Side-chain changes in a minibinder against very short patch repair endonuclease

The target is very short patch repair endonuclease from Pseudomonadota.

Target sequence: SVEIYALPGSLLSGNQHQVVKAAVDPDRSYNMSRIRGKDTKPELKMRRALHALGLRFRLHRRDLPGTPDIVLPRWNAVIDIRGCFWHRHAGCRYATMPSSNVTFWKTKFTSNVTRDNRTSESLDKLGWRVAILWECSIRREGENRIAHRLLEWLANGTSHIEI

Starting binder sequence: DLEIIERKLRNLAKRISDAKKEAKTDPNADSARGKLVRRLFMKNAPIELRQIIKELKEELKKQ

This is the structural model for those sequences.
């Protein structure tokens, strides 16, 4: 996992080290931008917004099921940001079904959804509070409003939220 | 299970203790934002404790 430290004058600054997850497998090269991006634009927006509210967090802890995107140890909470297409956000216009390679995509989507469910269950059994955050919600409401909703949820003590 | 409930209590106590230590050692803890977040965490802690008490009561009913 990657730890990001808030230093005076900078949140995400510091030398970026290129963690190359090269997709040498031909099947994975067709979606290189999605494969490479642990720090995707929605993740960066949410990290900035949460930091602006005074929250402290760690990124991608390897010791937690599913390596959640954002971990808030003070609150015993994790935030998992999900792309609607990849994680099959129910009823979402962005969760389209590709018209070619249908068997491949159905298998991939089923695997992702199964893994998501197991990950959430495992985190819950370990006592972690889990926030699931769909990317379409970030687009619709904006990261600052979402961050305030997350802070309110953190302060209210409930174990789960899905935004 | 009583062991799980005990673990949750220890974890909460540790997080309260850590928040107290951060107020003394983290330069960002003295900012207005840091103070606000600490107050919100302290508001949350009793709510979390109430949930743990609820879980303990349910476990004891199984005896």
């Amino acid at each position: 996992s990657v730890e990001i430290y808030a230093l005076p004058g900078s949140l995400l600054s510091g030398n970026q080290h290129q963690v190359v997850k090269a997709a040498v497998d031909p099947d994975r090269s067709y979606n290189m931008s999605r494969i490479r991006g642990k720090d995707t634009k929605p993740e960066l927006k949410m990290r900035r917004a949460l930091h602006a509210l005074g929250l402290r967090f760690r990124l991608h802890r390897r010791d937690l099921p599913g390596t959640p995107d954002i971990v808030l140890p003070r609150w015993n909470a994790v935030i998992d940001i999900r792309g609607c297409f990849w994680h099959r956000h129910a009823g979402c216009r962005y969760a389209t079904m590709p018209s070619s390679n249908v068997t491949f995509w159905k298998t991939k989507f089923t695997s992702n959804v199964t893994r998501d469910n197991r990950t959430s269950e495992s985190l819950d059994k370990l006592g972690w509070r889990v926030a699931i955050l769909w990317e379409c919600s970030i687009r619709r409401e904006g990261e600052n409003r979402i961050a305030h909703r997350l802070l309110e949820w953190l302060a209210n003590g409930t174990s789960h939220i899905e935004i | 299970d009583l062991e799980i409930i005990e673990r949750k209590l220890r974890n909460l106590a540790k997080r309260i203790s850590d928040a107290k230590k951060e107020a003394k050692t983290d330069p960002n803890a003295d900012s207005a934002r840091g103070k606000l977040v600490r107050r919100l965490f302290m508001k949350n802690a009793p709510i979390e404790l109430r949930q743990i008490i609820k879980e303990l009561k349910e476990e004891l009913k199984k005896q």

All structures and outcomes described here are computed predictions, and none has been measured.

1. For the binder changes Ala19 to Val and Asn28 to Leu, the predicted binding verdict is neutral. Both add hydrophobic bulk, one in the first helix and the other in the loop. Neither the starting design nor this variant can be placed reliably on the target, so there are no contacts to interpret. The starting design remains the baseline.

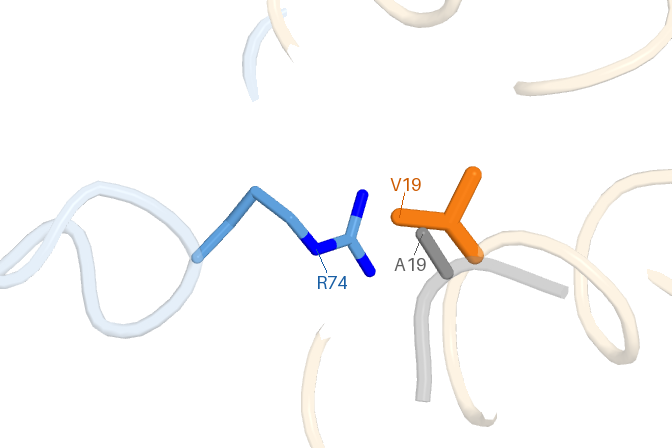
Binder Ala19 to Val beside target Arg74, with the old side chain in gray, the new one in orange and the target in blue. Throughout, dashed lines are the polar contacts of just the one model drawn; the text goes by what most predictions agree on, which may be fewer bonds.

2. With Leu36 to Arg in place, modelled binding is stronger than for the baseline. The binder now takes up a defined position, in which Arg36, on its second helix, hydrogen bonds to the backbone of target Leu53. A leucine side chain cannot donate such a bond, so the new link plausibly helps to locate the helix. This variant becomes the baseline.

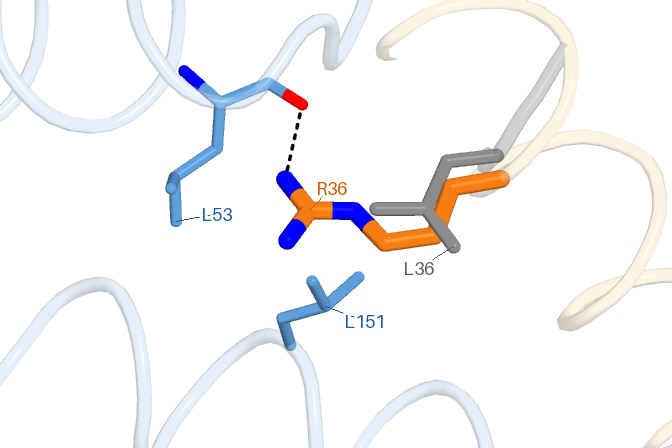
Binder Leu36 to Arg, with target Leu53 and Leu151.

3. Changing Gln51 to Glu keeps predicted affinity at about the baseline level. Neither residue makes a lasting contact with the target from this part of the binder's second helix, which probably explains why the added negative charge matters little. The change is not kept.

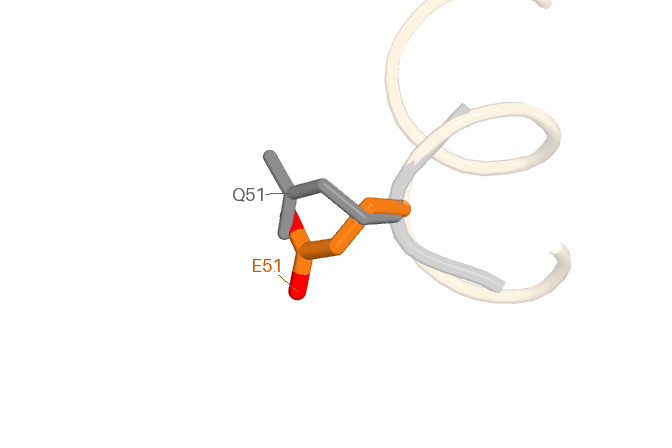
Binder Gln51 to Glu, with no target residue near enough to be drawn.

4. For Asn11 to Phe with Ala19 to Asn, the computed verdict is unfavorable. In the first helix, Phe11 rests against target Asn76, which Asn11 only grazed, and Asn19 adds a hydrogen bond to the packing that alanine had with target Arg74. Elsewhere, binder Arg7 loses its bond to the backbone of target Lys125, and binder Ile47 leaves target Asn156. These losses may outweigh the local gains, though neither change can be blamed individually.

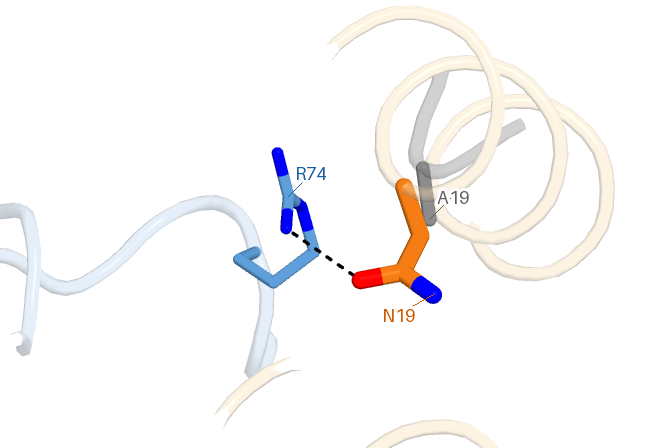
Binder Ala19 to Asn beside target Arg74.

5. With Arg33 to Asp in place, binding is expected to be weaker than for the baseline. Arg33, in the second helix, hydrogen bonds to the backbone of target Ala52 and lies against target Leu53 and Gly54. Aspartate retains only the Leu53 contact, and its negative charge is probably ill suited to a patch of nonpolar atoms and backbone carbonyls.

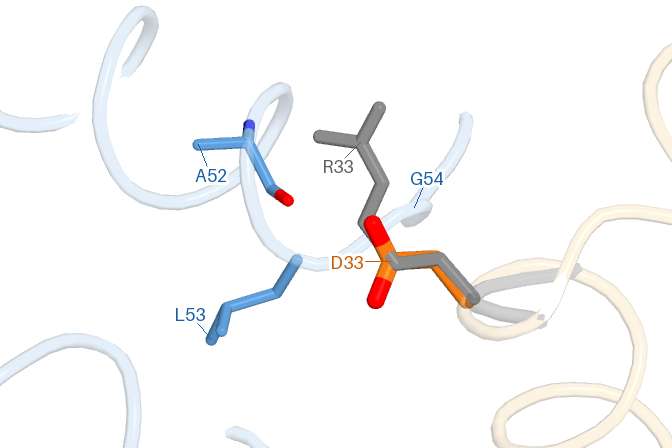
Binder Arg33 to Asp, with target Ala52, Leu53 and Gly54.

6. Relative to the baseline, Lys8 to Leu with Asp18 to Ser sharply lowers predicted affinity. Before the changes, both in the first helix, Lys8 lies against target Gly127 and Asp18 just brushes target Arg74. Afterwards the binder has no dependable placement. Such modest contacts do not readily explain so large an effect.

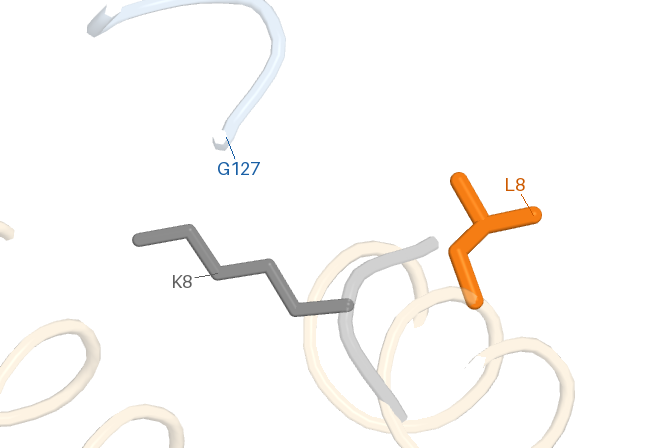
Binder Lys8 to Leu near target Gly127, with the variant superimposed on the earlier design's pose.

7. For Arg7 to Tyr with Asn44 to Lys, the predicted verdict is neutral. In the first helix, Tyr7 trades a bond to the backbone of target Lys125 for glancing contact with target Leu126 and Trp128. In the second, Lys44 keeps asparagine's packing against target Trp75 and Ala155 and adds Leu154, but brings its positive charge near target Arg129. Other contacts come and go, with binder Arg36 losing its hydrogen bond. Gains and losses may cancel, and neither change is kept.

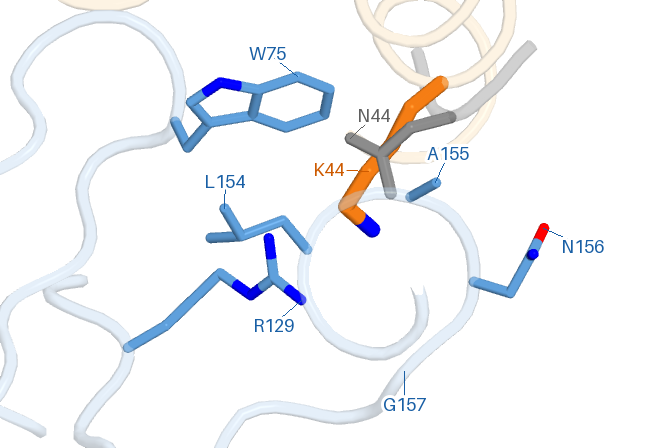
Binder Asn44 to Lys, with target Trp75, Arg129 and Leu154 through Gly157.

8. With Arg36 to Tyr and Phe41 to Tyr in place, modelled binding is far weaker than for the baseline, and no reliable arrangement of the complex emerges. The first change removes the arginine that bonds to the backbone of target Leu53. The second adds a polar hydroxyl to a second-helix ring that sits against target Arg74 and Trp75. Either could be responsible.

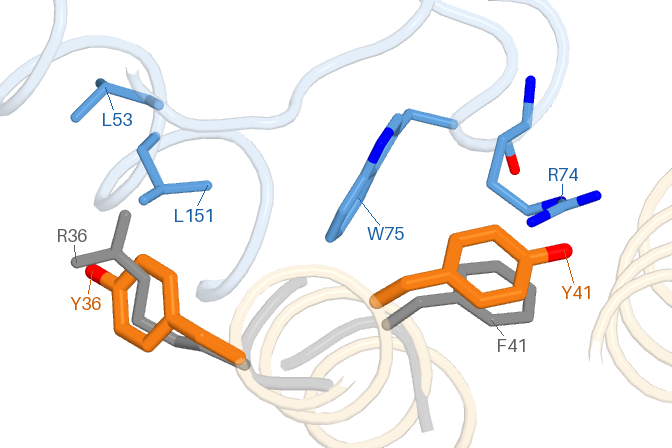
Binder Arg36 to Tyr and Phe41 to Tyr, overlaid on the earlier design's pose, with target Leu53, Arg74, Trp75 and Leu151.

9. Combining Arg7 to Tyr with Arg15 to Thr greatly lowers predicted affinity and leaves the binder's position uncertain. In the baseline's first helix, Arg7 bonds to the backbone of target Lys125, while Arg15 bonds to that of target Arg74 and lies along Arg74 and Asn76. Threonine is probably too short to do the same. Because Tyr7 is tolerated in variant 7, suspicion falls on position 15, although that change is not isolated.

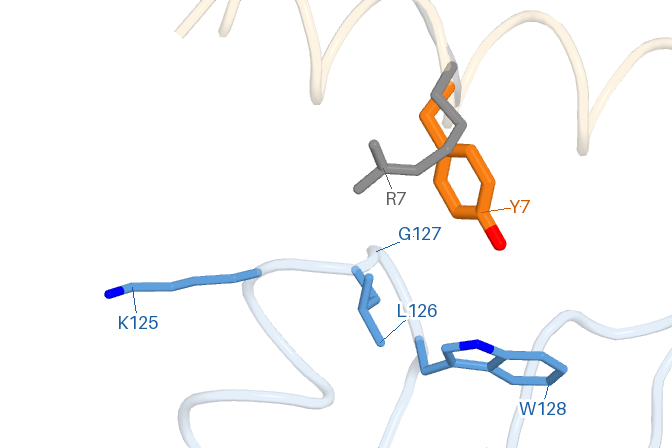
Binder Arg7 to Tyr, overlaid on the earlier design's pose, with target Lys125 through Trp128.

10. For Arg7 to Glu with Val37 to Leu, the computed verdict is unfavorable, and the binder no longer docks convincingly. Glutamate cannot replace arginine as a donor to the backbone of target Lys125. Val37, in the second helix, fits against target Gly54 and Leu55, where a longer leucine might be crowded. The two effects cannot be separated.

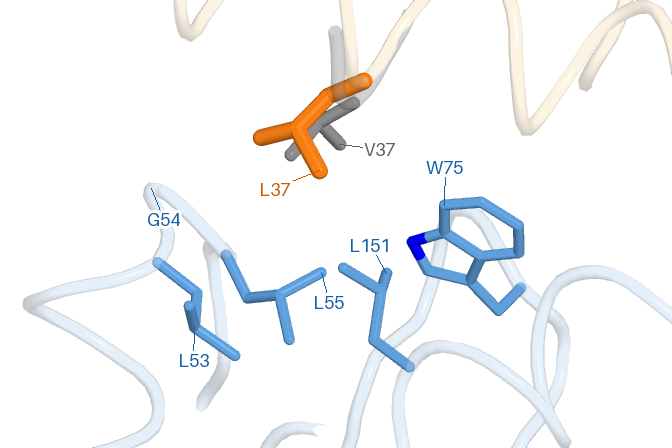
Binder Val37 to Leu, with target Leu53, Gly54, Leu55, Trp75 and Leu151.

11. With Ile53 to Leu in the binder, predicted binding is about the same as for the baseline. This second-helix position has no persistent contact with the target in either form. Binder Ile47 loses its packing against target Asn156, apparently at little cost, and the baseline stands.

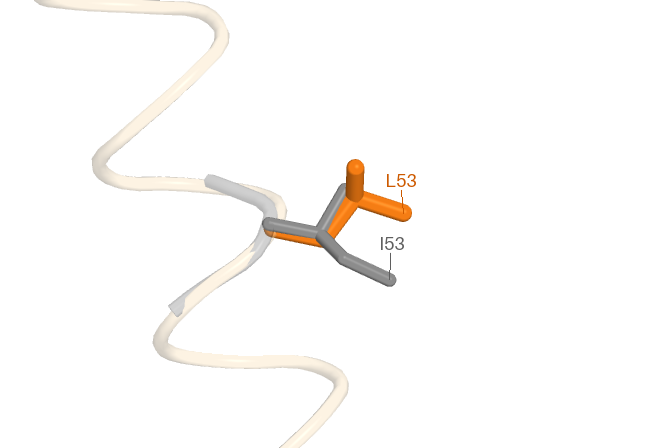
Binder Ile53 to Leu, with no target residue close enough to appear.

12. Relative to the baseline, Lys14 to Asp with Asn44 to Arg greatly raises predicted affinity. Arg44 preserves the packing against target Trp75 and Ala155 and gains a hydrogen bond to the backbone of target Gly157, despite the like charge of target Arg129 nearby. Its long, branched-ended side chain may reach where asparagine and lysine do not. Position 14, in the first helix, has no stable target contact before or after, but its charge reversal could still contribute. Binder Ile4, Arg7 and Lys8 lose their contacts with target Lys125 and Gly127, suggesting that these are dispensable here. Both changes enter the baseline.

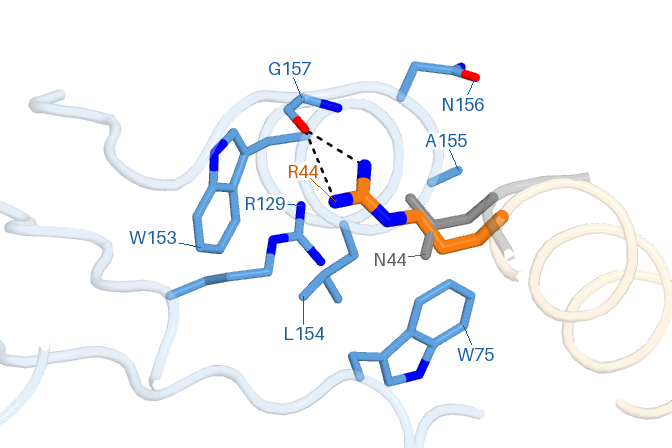
Binder Asn44 to Arg, with target Trp75, Arg129 and Trp153 through Gly157.

13. For Asn11 to Tyr with Ala19 to Tyr, the predicted verdict is strongly unfavorable. Tyr11 meets target Asn76 more fully than asparagine did, and the start of the first helix regains some contacts. However, Tyr19 only skims target Arg74, against which alanine was packed, and binder Glu22 loses its packing with target Arg56. The two bulky rings may together shift the helix away from these arginines.

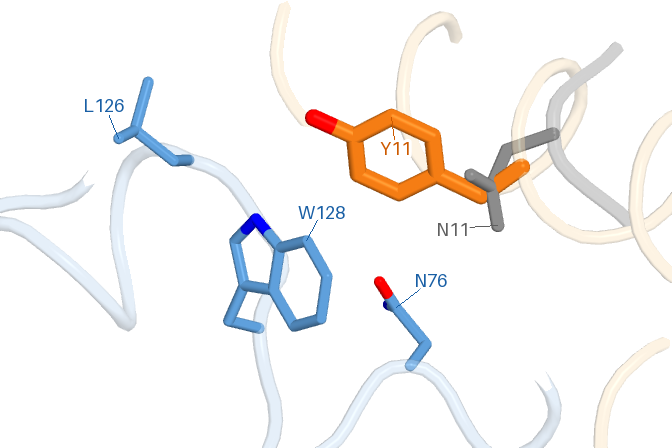
Binder Asn11 to Tyr, with target Asn76, Leu126 and Trp128.

14. With Glu22 to Ile in place, computed binding is weaker than for the baseline. Glu22, in the first helix, lies against target Arg56 and forms salt bridges with both Arg56 and Arg74 of the target. Isoleucine is uncharged and scarcely reaches either. As a single change, this supports the value of an acidic side chain facing the two arginines.

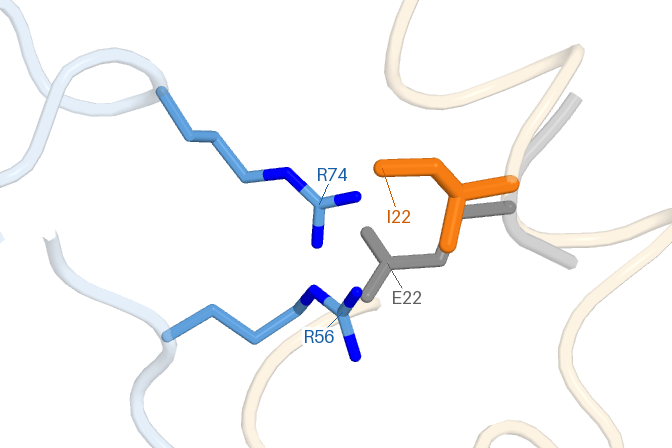
Binder Glu22 to Ile, with target Arg56 and Arg74.

15. Pairing Arg15 to Glu with Asp18 to Gln lowers expected affinity far below the baseline, and the complex has no trustworthy geometry. Glu15 cannot donate arginine's hydrogen bond to the backbone of target Arg74, while Gln18 removes a negative charge from the fringe of that same target residue. The result agrees with variant 9 in implicating binder Arg15, again alongside a second change.

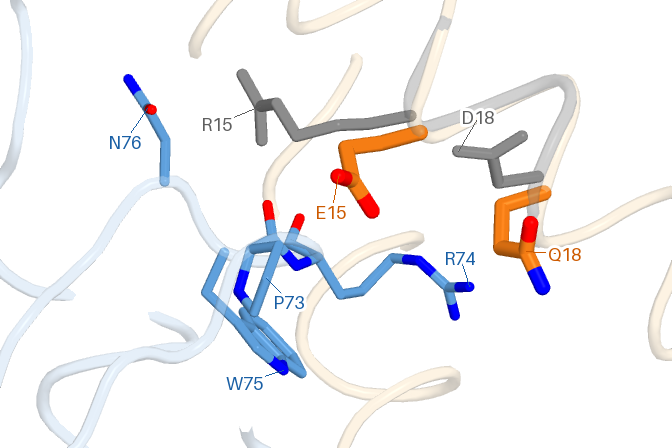
Binder Arg15 to Glu and Asp18 to Gln, overlaid on the earlier design's pose, with target Pro73 through Asn76.

16. For Phe41 to Met, the modelled verdict is strongly unfavorable. Methionine still touches target Arg74 and Trp75, and binder Arg44 even gains backbone bonds to target Leu154 and Ala155, although binder Ala19 parts from target Arg74. The contacts alone do not account for the size of the drop. A flat, rigid ring may fit against arginine and tryptophan much better than a flexible chain does.

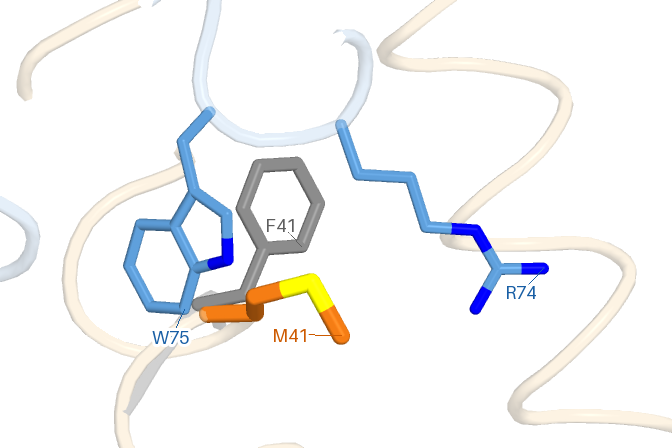
Binder Phe41 to Met, with target Arg74 and Trp75.

17. With Arg15 to Asp and Glu22 to Gln in place, predicted binding is much weaker than for the baseline. The binder adopts a different pose, with Asp15 forming salt bridges to target Arg58 and Arg61 and resting on target Pro73, in place of arginine's contacts with target Arg74 and Asn76. Gln22 touches target Arg74 but cannot form glutamate's salt bridges. The new charge pairs seem a poor exchange for the original network.

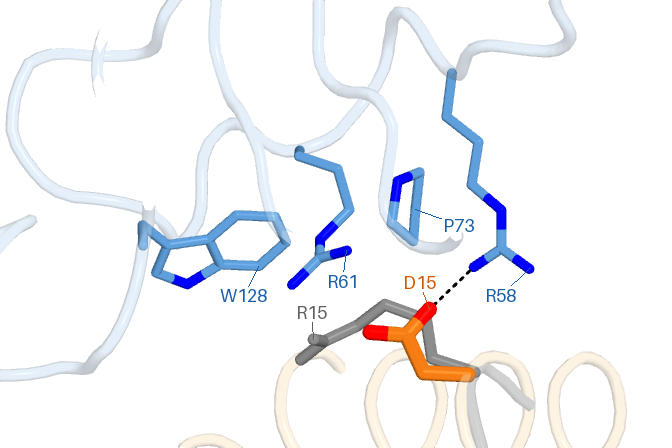
Binder Arg15 to Asp, with target Arg58, Arg61, Pro73 and Trp128 and the old binder superimposed on the new pose.

18. Relative to the baseline, Arg15 to Val with Phe41 to Glu lowers computed affinity. Val15 touches target Arg74 without the backbone bond, and Glu41 takes the ring's place against target Arg74 and Trp75. The binder shifts, gaining contacts through Ile4, Arg7 and Asn11, while its Ala19 and Glu22 lose their packing and salt bridge, respectively, with target Arg74. The gains may explain why the penalty is smaller than for methionine at position 41.

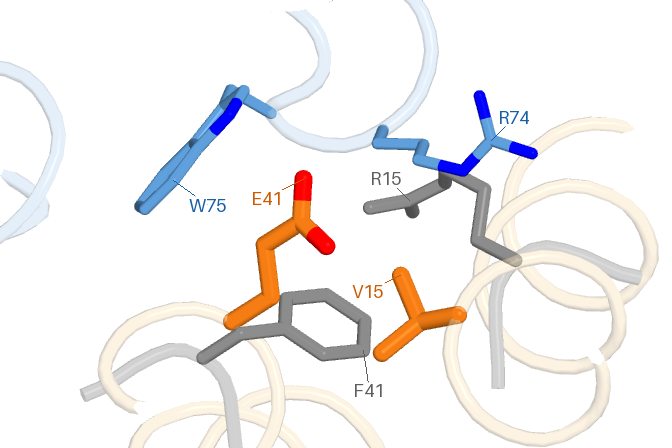
Binder Arg15 to Val and Phe41 to Glu, with target Arg74 and Trp75 and the old binder superimposed on the new pose.

19. For Arg33 to Ala with Gly34 to Ser, the predicted verdict is favorable. Ala33 keeps contact with target Leu53 but gives up arginine's packing on target Gly54 and its backbone bonds to target His51 and Ala52. Ser34 lightly meets target Gly54, where glycine had no regular contact. Elsewhere, binder Asp18 gains a salt bridge to target Arg74, and binder Arg44 adds backbone bonds to target Leu154 and Ala155. The pair may let the helices seat better, and the penalty in variant 5 may reflect aspartate's charge more than arginine's absence. Both changes are kept.

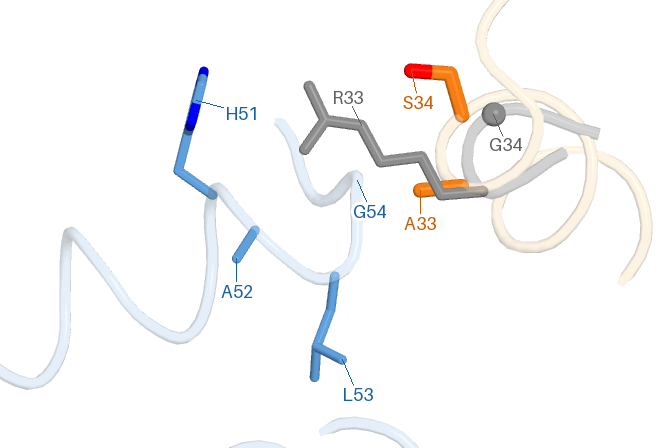
Binder Arg33 to Ala and Gly34 to Ser, with target His51 through Gly54.

The best design overall is variant 19, which carries Lys14 to Asp, Arg33 to Ala, Gly34 to Ser, Leu36 to Arg and Asn44 to Arg. Its interface is modelled with confidence, and its predicted binding is far better than that of the starting design.

Final binder sequence: DLEIIERKLRNLADRISDAKKEAKTDPNADSAASKRVRRLFMKRAPIELRQIIKELKEELKKQ

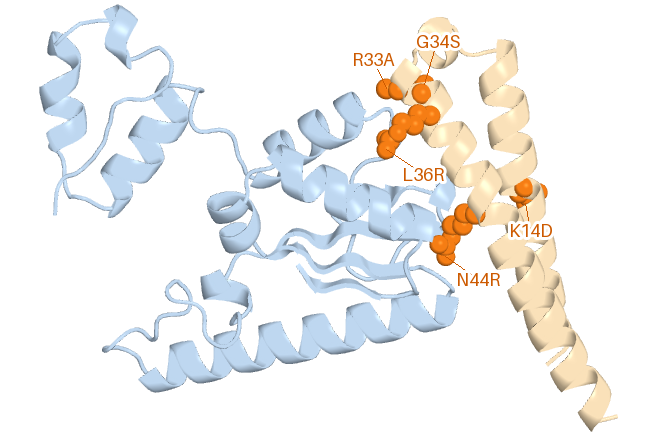
The whole final complex, with the target in pale blue, the binder in pale orange and the side chains that differ from the start as orange spheres.

The predictions favor a binder that surrounds target Arg74 and Trp75 with two helices. On the binder's first helix, they favor arginine at position 15 to bond to the target backbone, a small residue at 19, and acidic side chains at 18 and 22. Together with Asp26 in the binder's loop, these acids pair with target Arg56 and Arg74. Among these positions, only 22 is tested by a single change.

On the binder's second helix, the predictions favor phenylalanine at 41 against target Arg74 and Trp75, supported by nonpolar packing from Ala33, Val37 and Leu40. Arginine appears to suit position 44, where it reaches the backbone of target Leu154, Ala155 and Gly157. Arginine is also preferred to leucine at 36, where it first gives a defined pose, although it is not among the final interface contacts.

The predictions argue against aspartate at binder position 33, removal of the charge at 22 and replacement of Phe41. On the less direct evidence of paired changes, they also discourage replacing Arg15 or enlarging positions 11 and 19 together. New contacts near the start of the first helix are not expected to make up for a disturbed fit around target Arg74.